# A helical minibinder against a Dioscorea invertase inhibitor

The starting design is a 66-residue minibinder whose two helices lie against a helical, acid-rich face of an invertase inhibitor from Dioscorea. All structures and binding effects described here are computed, and none has been measured.

Target sequence: MNPFLIIFSITFLLFSNIHYCSSETSSEKLDIVSDTCKRCADGDPNVSFNLCNNSLSSVPKSHKSDLRGLALISLKLSIKNATHVKSQVKKLLKATPANDTYMRSCLESCEELYSDAISALRDSVKAIKAKRFDDAITYLSSVVDDPQTCEDGFSEGGIVSPLEKEDDNFFGLSAISLSISSMLAKKILF

Starting binder: MKEIKFSDKSWKRYQKVRRNLESLREFIKKSKKKGSKKNAEKAFKRFQKISNIIERRAKLREEKEK

Backbone model:
Amino acid sequence: MNPFLIIFSITFLLFSNIHYCSSETSSEKLDIVSDTCKRCADGDPNVSFNLCNNSLSSVPKSHKSDLRGLALISLKLSIKNATHVKSQVKKLLKATPANDTYMRSCLESCEELYSDAISALRDSVKAIKAKRFDDAITYLSSVVDDPQTCEDGFSEGGIVSPLEKEDDNFFGLSAISLSISSMLAKKILF
Amino acid sequence: MKEIKFSDKSWKRYQKVRRNLESLREFIKKSKKKGSKKNAEKAFKRFQKISNIIERRAKLREEKEK
């Protein structure tokens, strides 16, 4: 039994809403971005439909892409975001006193996590281009855990995280990349 | 047996990372394809770095409590 499948199943149940509030986008419009984002959000509680739809649509060619193209676009967005967060971590390190050893240790760990995330995302781009979708999923599984690993350091030390918004946003984007890559892997089987 | 004391959150994340490391080690050991082995070794190194971060943080937290 694959523990990754068990974890996804458990988290899916926590976000069901009986209350339907959003107006449906026209079901008569054929839009690969909206359709992909709906399928990702329905199948993965870690994916926000609005974040998926808005972020992919910010790249106009996304609407003319296939599923593999959307995976690549989402990976490039994730790389851009991780690069921004890493830059923020470096600024915070420069501003943190040398004797604040616990805060500095947390920030150094976060920088290491985001550096490795960028490398893994770049390898995921190569894997998706080569249609090695299982490799991409493996790399991305380490990436999506990085923002919470960064946050856990601050919360366990009883200190306020200076990166909460950055970590939350990167988690959202990387979860989209993982979800689309997982859809690609399933289309190969069966 | 390890001397490292983990919080409940860190323990759960550590266990997930260690399971991924074990799975990748087994795949690398059995793999005959050079490309697949190289790709799995990259992933292994990334999970090992995460494992090291969690261990290092747990040790630092333990020292702070003293």

Binder helix 2 makes most of the contacts, running from target D135 and Y139, past D116 and S142, to Y102. Helix 1 lies alongside, meeting target D145, D152 and E156. Each design below is compared with the reference, the best design so far, which at first is the starting binder. Swaps are always in the binder, and residues numbered above 100 are always the target's.

## The middle of helix 2

L24H+I53V changes a helix 1 leucine that grazes target T138 and a helix 2 isoleucine that rests on E112 and L113. The design is predicted to bind worse, and the model cannot place it reliably. Valine may be too short for the L113 patch, though the histidine could also be responsible.

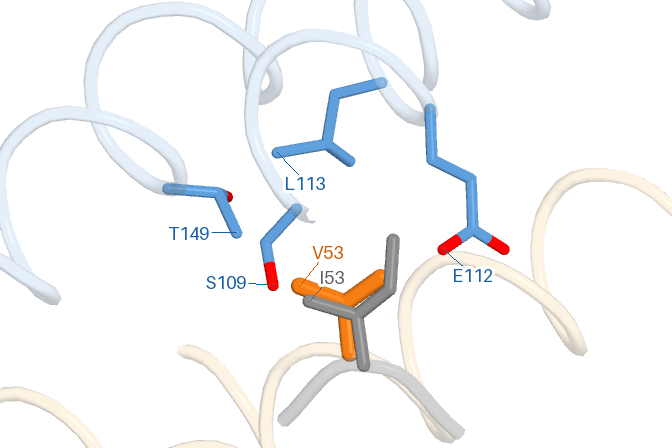
I53V near target S109, E112, L113 and T149, with the old side chain gray, the new one orange and target residues blue. Only one of the repeated predictions is pictured each time, with dashes for its possible hydrogen bonds; the text goes by what most predictions agree on, which may be fewer bonds.

K49Y+K64T replaces two lysines: K49 forms a salt bridge with target D116, while K64 lies on Y102 and hydrogen-bonds to the G157 backbone. By the model, this design is less likely to bind. It docks differently, with Y49 against target N46, V144 and F171 and no lasting contact for T64. Losing both lysines may leave the original position less well anchored.

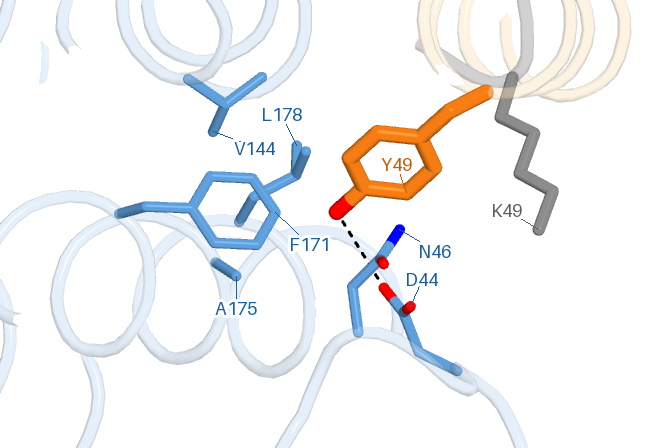
K49Y with the old binder laid onto the new pose, near target N46, V144 and F171.

K42T+R46I alters both binder residues that form salt bridges with target D123. R46 also hydrogen-bonds to S119 and leans on A120. The pair is predicted to bind far worse, and no dependable complex emerges. A likely reason is that neither replacement offers this acidic patch a countercharge.

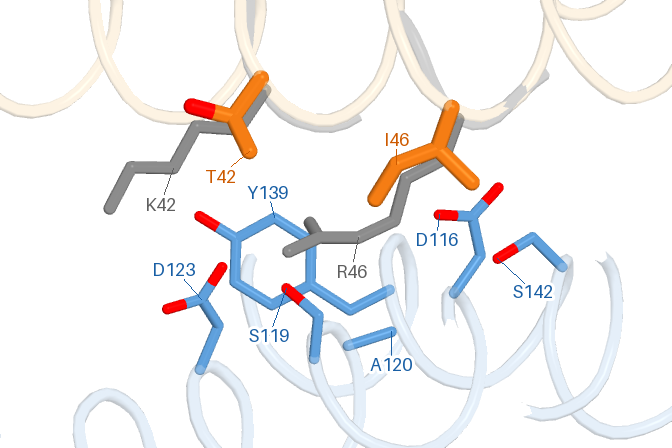
R46I and K42T laid onto the earlier design's pose, near target D116, S119, A120 and D123.

S10N+K49A changes the serine that hydrogen-bonds to target E156 and the lysine paired with D116. The result is much less likely to bind, by the model, and its placement is uncertain. Alanine can neither reach D116 nor balance its charge, but the pair alone does not show which swap matters.

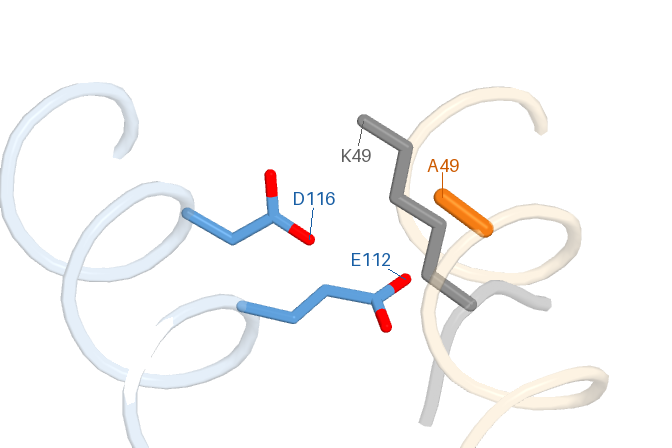
K49A laid onto the earlier design's pose, near target E112 and D116.

## The E156 end and the helix 2 face

S10N by itself tests the serine's hydrogen bond to target E156. It is predicted to bind worse. Asparagine touches E156 without making that bond, and new links from binder K9 to D152 and from R13 to D145 and T149 do not compensate. Serine's short hydroxyl probably suits the spacing better. The larger drop in the previous design suggests that K49A adds a cost of its own.

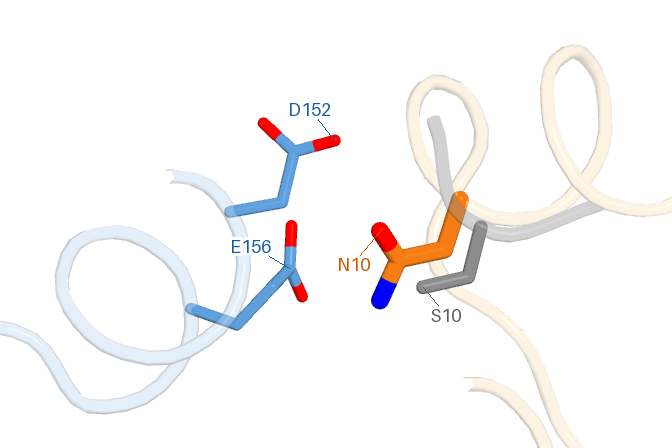
S10N beside target D152 and E156.

R46K+F47S changes the arginine at target S119, A120 and D123, along with the phenylalanine lying on S141 and S142. The model finds this design less likely to bind and gives it no clear position. Lysine keeps the charge but has fewer hydrogen-bonding options, and serine gives up the ring's surface. Either change could matter.

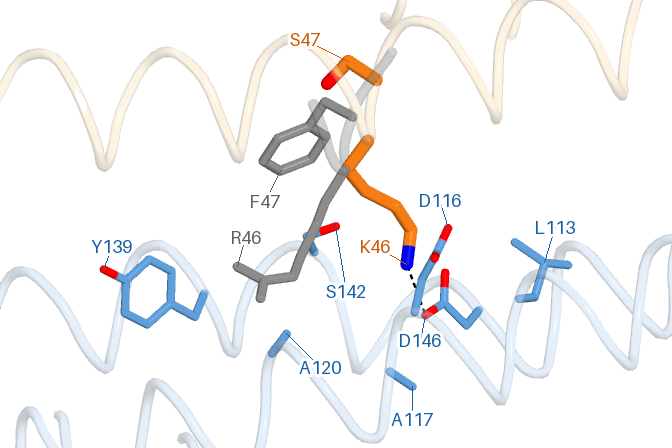
R46K and F47S near target D116, A120, Y139 and S142.

I53Y+R57L swaps the isoleucine on target E112 and L113, and the arginine that lies over D152 and G153 and hydrogen-bonds to the T149 backbone. This combination is predicted to bind worse, with no trustworthy pose. Tyrosine may crowd its site, and leucine's side chain has no way to bond to a backbone carbonyl.

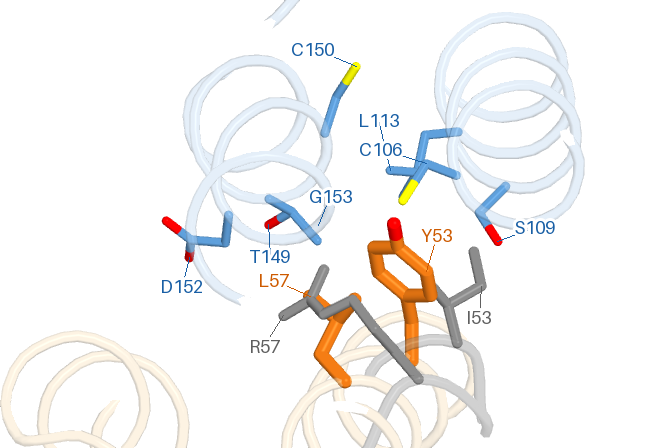
R57L and I53Y near target L113, T149, D152 and G153.

K64R changes the lysine that rests on target Y102 and bonds to the G157 backbone. Predicted binding is about the same, and the swap is not kept. Arginine makes the same contacts, so either long, basic side chain seems to serve here.

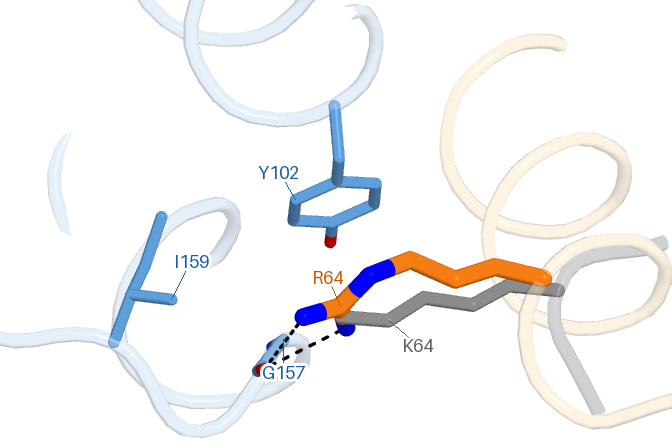
K64R near target Y102, G157 and I159.

K9V+I53T replaces a helix 1 lysine that only brushes target D152, S155 and E156, plus the isoleucine on E112 and L113. The design is predicted to bind much worse and cannot be docked with confidence. Threonine is smaller and more polar than isoleucine, a plausible mismatch for L113. All three replacements of I53 so far come with a second swap, so its importance remains an inference.

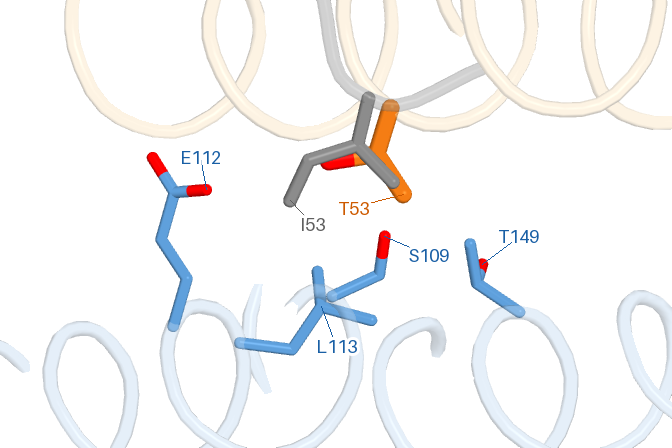
I53T near target S109, E112, L113 and T149.

## Around target S142 and T149

R46E+I50V changes the arginine paired with target D123 and the isoleucine that sits on S142. By the model, the design is far less likely to bind, and its orientation is unresolved. Glutamate would bring negative charge close to D116 and D123, where repulsion is likely, and valine may loosen the neighboring packing.

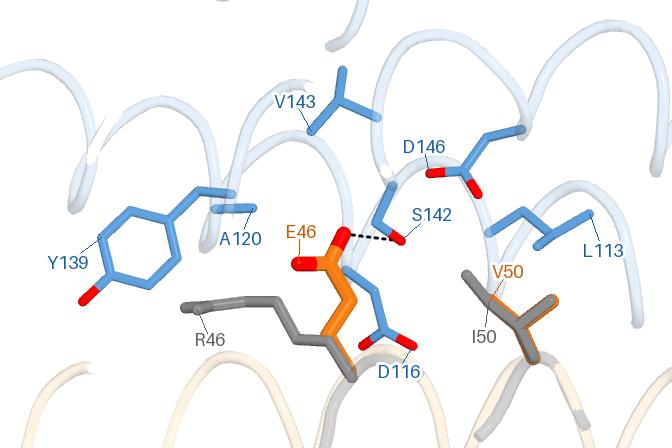
R46E and I50V near target D116, A120, S142 and D146.

R19K+I54A involves a helix 1 arginine with no regular target partner and a helix 2 isoleucine just within reach of T149. It is predicted to bind worse. Neither new residue holds a contact. Binder R46 leaves S119 and D123 for D116, and R57 comes off D152, although R13 gains hydrogen bonds to D145 and T149. The swaps may act indirectly, by changing how the helices sit.

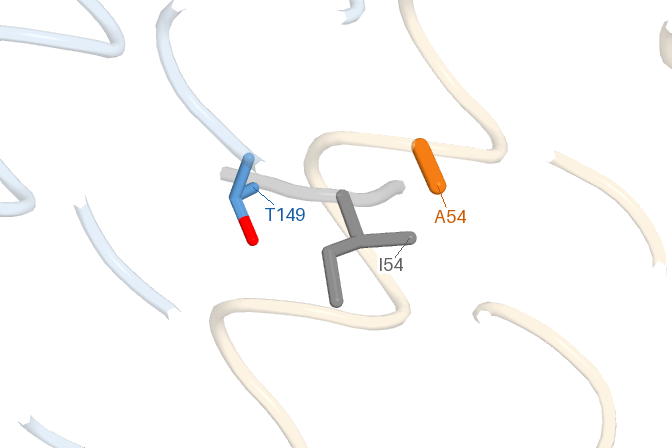
I54A beside target T149.

F47D+L60V replaces the ring on target S141 and S142 and the leucine against Y102. The design is about as likely to bind as the reference, by the model, and is set aside. D47 hydrogen-bonds to S142, V60 still meets Y102, and binder R13 adds a bond to T149. A polar contact can apparently stand in for the ring, at least in this pairing.

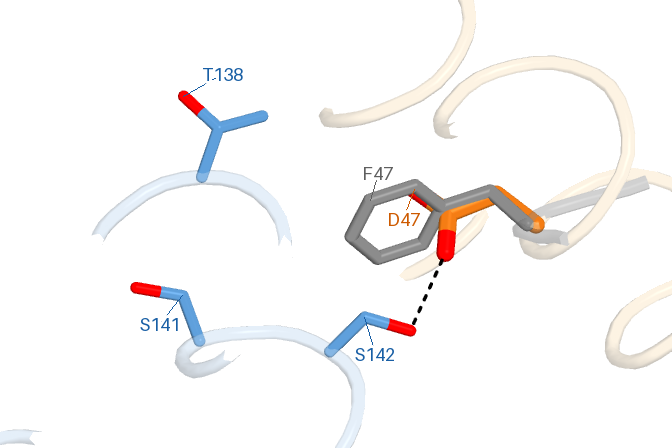
F47D near target T138, S141 and S142.

R46I+R57S removes two arginines, one at target S119, A120 and D123, the other at T149, D152 and G153. This design is predicted to bind far worse, without a credible pose. Isoleucine cannot hydrogen-bond to the aspartates and serine is probably too short to reach the T149 backbone, so two polar anchors may go at once.

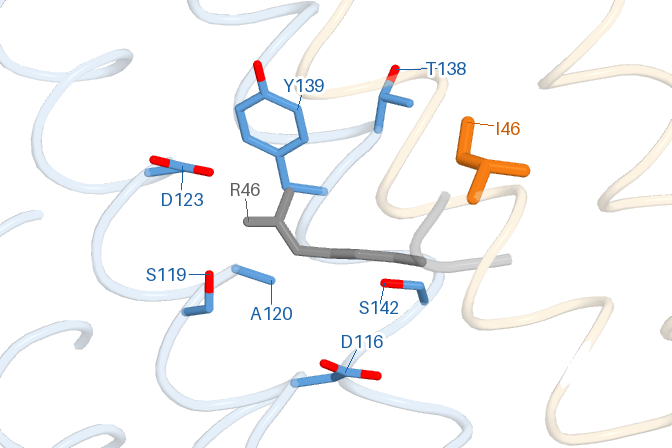
R46I laid onto the earlier design's pose, near target D116, S119, A120 and D123.

R46H changes only the arginine that contacts target S119, A120 and D123. It is predicted to bind better and becomes the reference. Histidine settles against D116, S142, V143 and D146, hydrogen-bonding to S142 and D146, while binder I53 shifts from E112 toward S109. A compact ring that both packs and hydrogen-bonds seems to suit this site, so a full positive charge may be unnecessary.

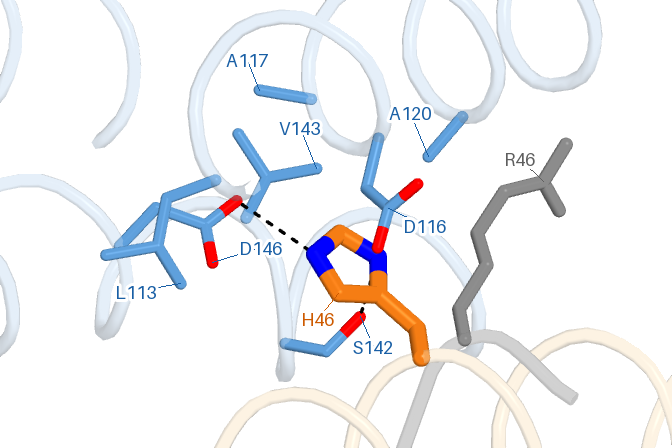
R46H among target D116, S142, V143 and D146.

## Helix 1 and the edges of the interface

R13Y+R56F, made with H46 in place, puts aromatic rings at two arginine positions. R13 forms salt bridges with target D145 and D152 and lies over Q148 and T149, while R56 pairs with E112. The design is much less likely to bind, by the model. Y13 keeps the packing and hydrogen-bonds to T149 and the D145 backbone, but F56 merely skims S105. Binder K49 picks up E112, and R57 loses D152. The lost salt bridges probably outweigh what the rings add.

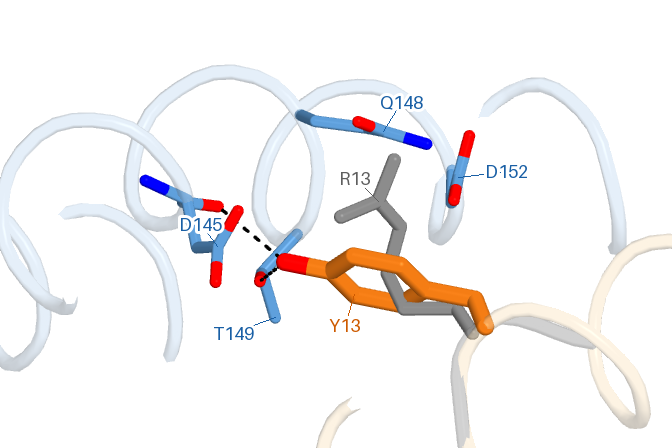
R13Y near target D145, Q148, T149 and D152.

F27K+N39R changes a helix 1 phenylalanine with no stable target contact and a helix 2 asparagine that hydrogen-bonds to target D135 and Y139. The pair is predicted to bind far better, and both swaps join H46 in the reference. K27 and R39 each form a salt bridge with D135. R39 also bonds to Y139 through backbone and packs against target R132, despite their like charges. Binder S7, K16 and L24 gain packing on E156, D145 and T138, respectively. Charge pairing at D135 is a likely reason, though neither swap is tested alone.

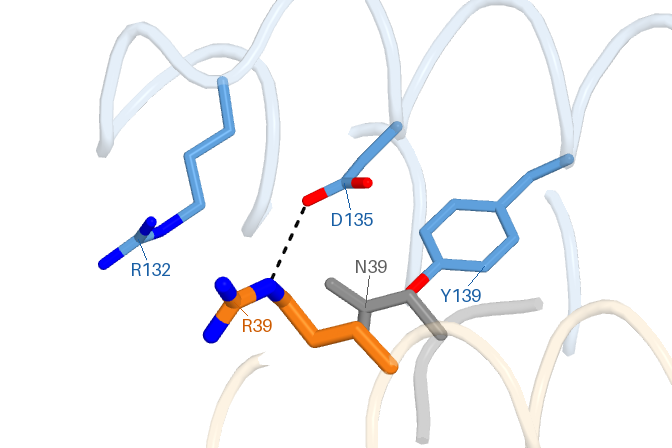
N39R near target R132, D135 and Y139.

R13K+H46I changes the arginine spanning target D145 and D152, and the histidine, which in the current reference hydrogen-bonds to D116 and D123 and rests on S119 and A120. The model predicts this design to bind much worse. K13 keeps the D152 salt bridge and bonds to T149 but lets go of D145, and I46 only grazes A120, Y139 and S142. Binder K16, L24 and F47 lose packing, while K42, L60 and K64 gain some. As in the earlier designs with I46, a nonpolar side chain seems ill suited to these aspartates, though K13 may share the cost.

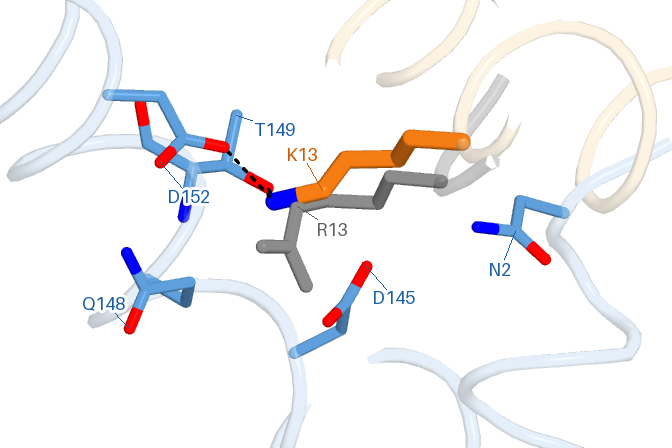
R13K near target D145, Q148, T149 and D152.

S7G+R57Q replaces a loop serine that hydrogen-bonds to target E156, and the arginine that covers D152 and G153 while bonding to the T149 backbone. By the model, this design is more likely to bind, and it becomes the reference. G7 hardly contacts E156, but the backbones of binder K9 and S10 now hydrogen-bond to it, and I50 gains packing on D146. Q57 retains the T149 bond. Glycine may let the start of helix 1 settle against E156, while glutamine has the reach and donor group that leucine and serine do not combine. Their separate effects are unknown.

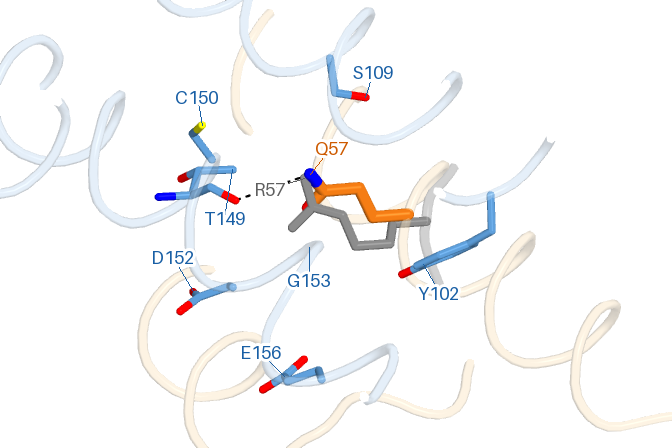
R57Q near target T149, D152, G153 and E156.

## The whole interface

The best design overall carries S7G+F27K+N39R+R46H+R57Q. It is predicted to bind far better than the starting binder, and the model is confident of its interface.

Final binder: MKEIKFGDKSWKRYQKVRRNLESLREKIKKSKKKGSKKRAEKAFKHFQKISNIIERQAKLREEKEK

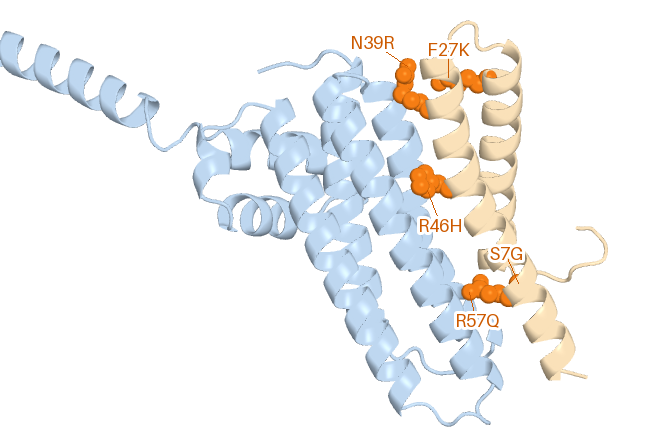
The whole final complex, with the target pale blue, the binder pale orange and side chains that differ from the start as orange spheres.

The predictions favor basic binder residues facing the target's acids: R13 and K16 at D152 and D145, K49 at D116, R56 at E112, K42 at D123, and R39 at D135. K27 arrives together with R39, but its salt bridge does not persist in the final model.

Elsewhere, fit appears to matter more than charge. The model prefers histidine at binder position 46, serine at 10 beside E156, and a long hydrogen-bond donor such as glutamine at 57, paired here with glycine at 7. Isoleucines at 50, 53 and 54 supply packing on S142, L113 and T149. Position 64 accepts lysine or arginine, and positions 47 and 60 tolerate aspartate and valine together.

The predictions argue against nonpolar or acidic residues at 46, shrinking the isoleucines or putting tyrosine at 53, and trading salt bridges for aromatic rings. Most of these cautions rest on paired swaps, so they are less certain for any single position.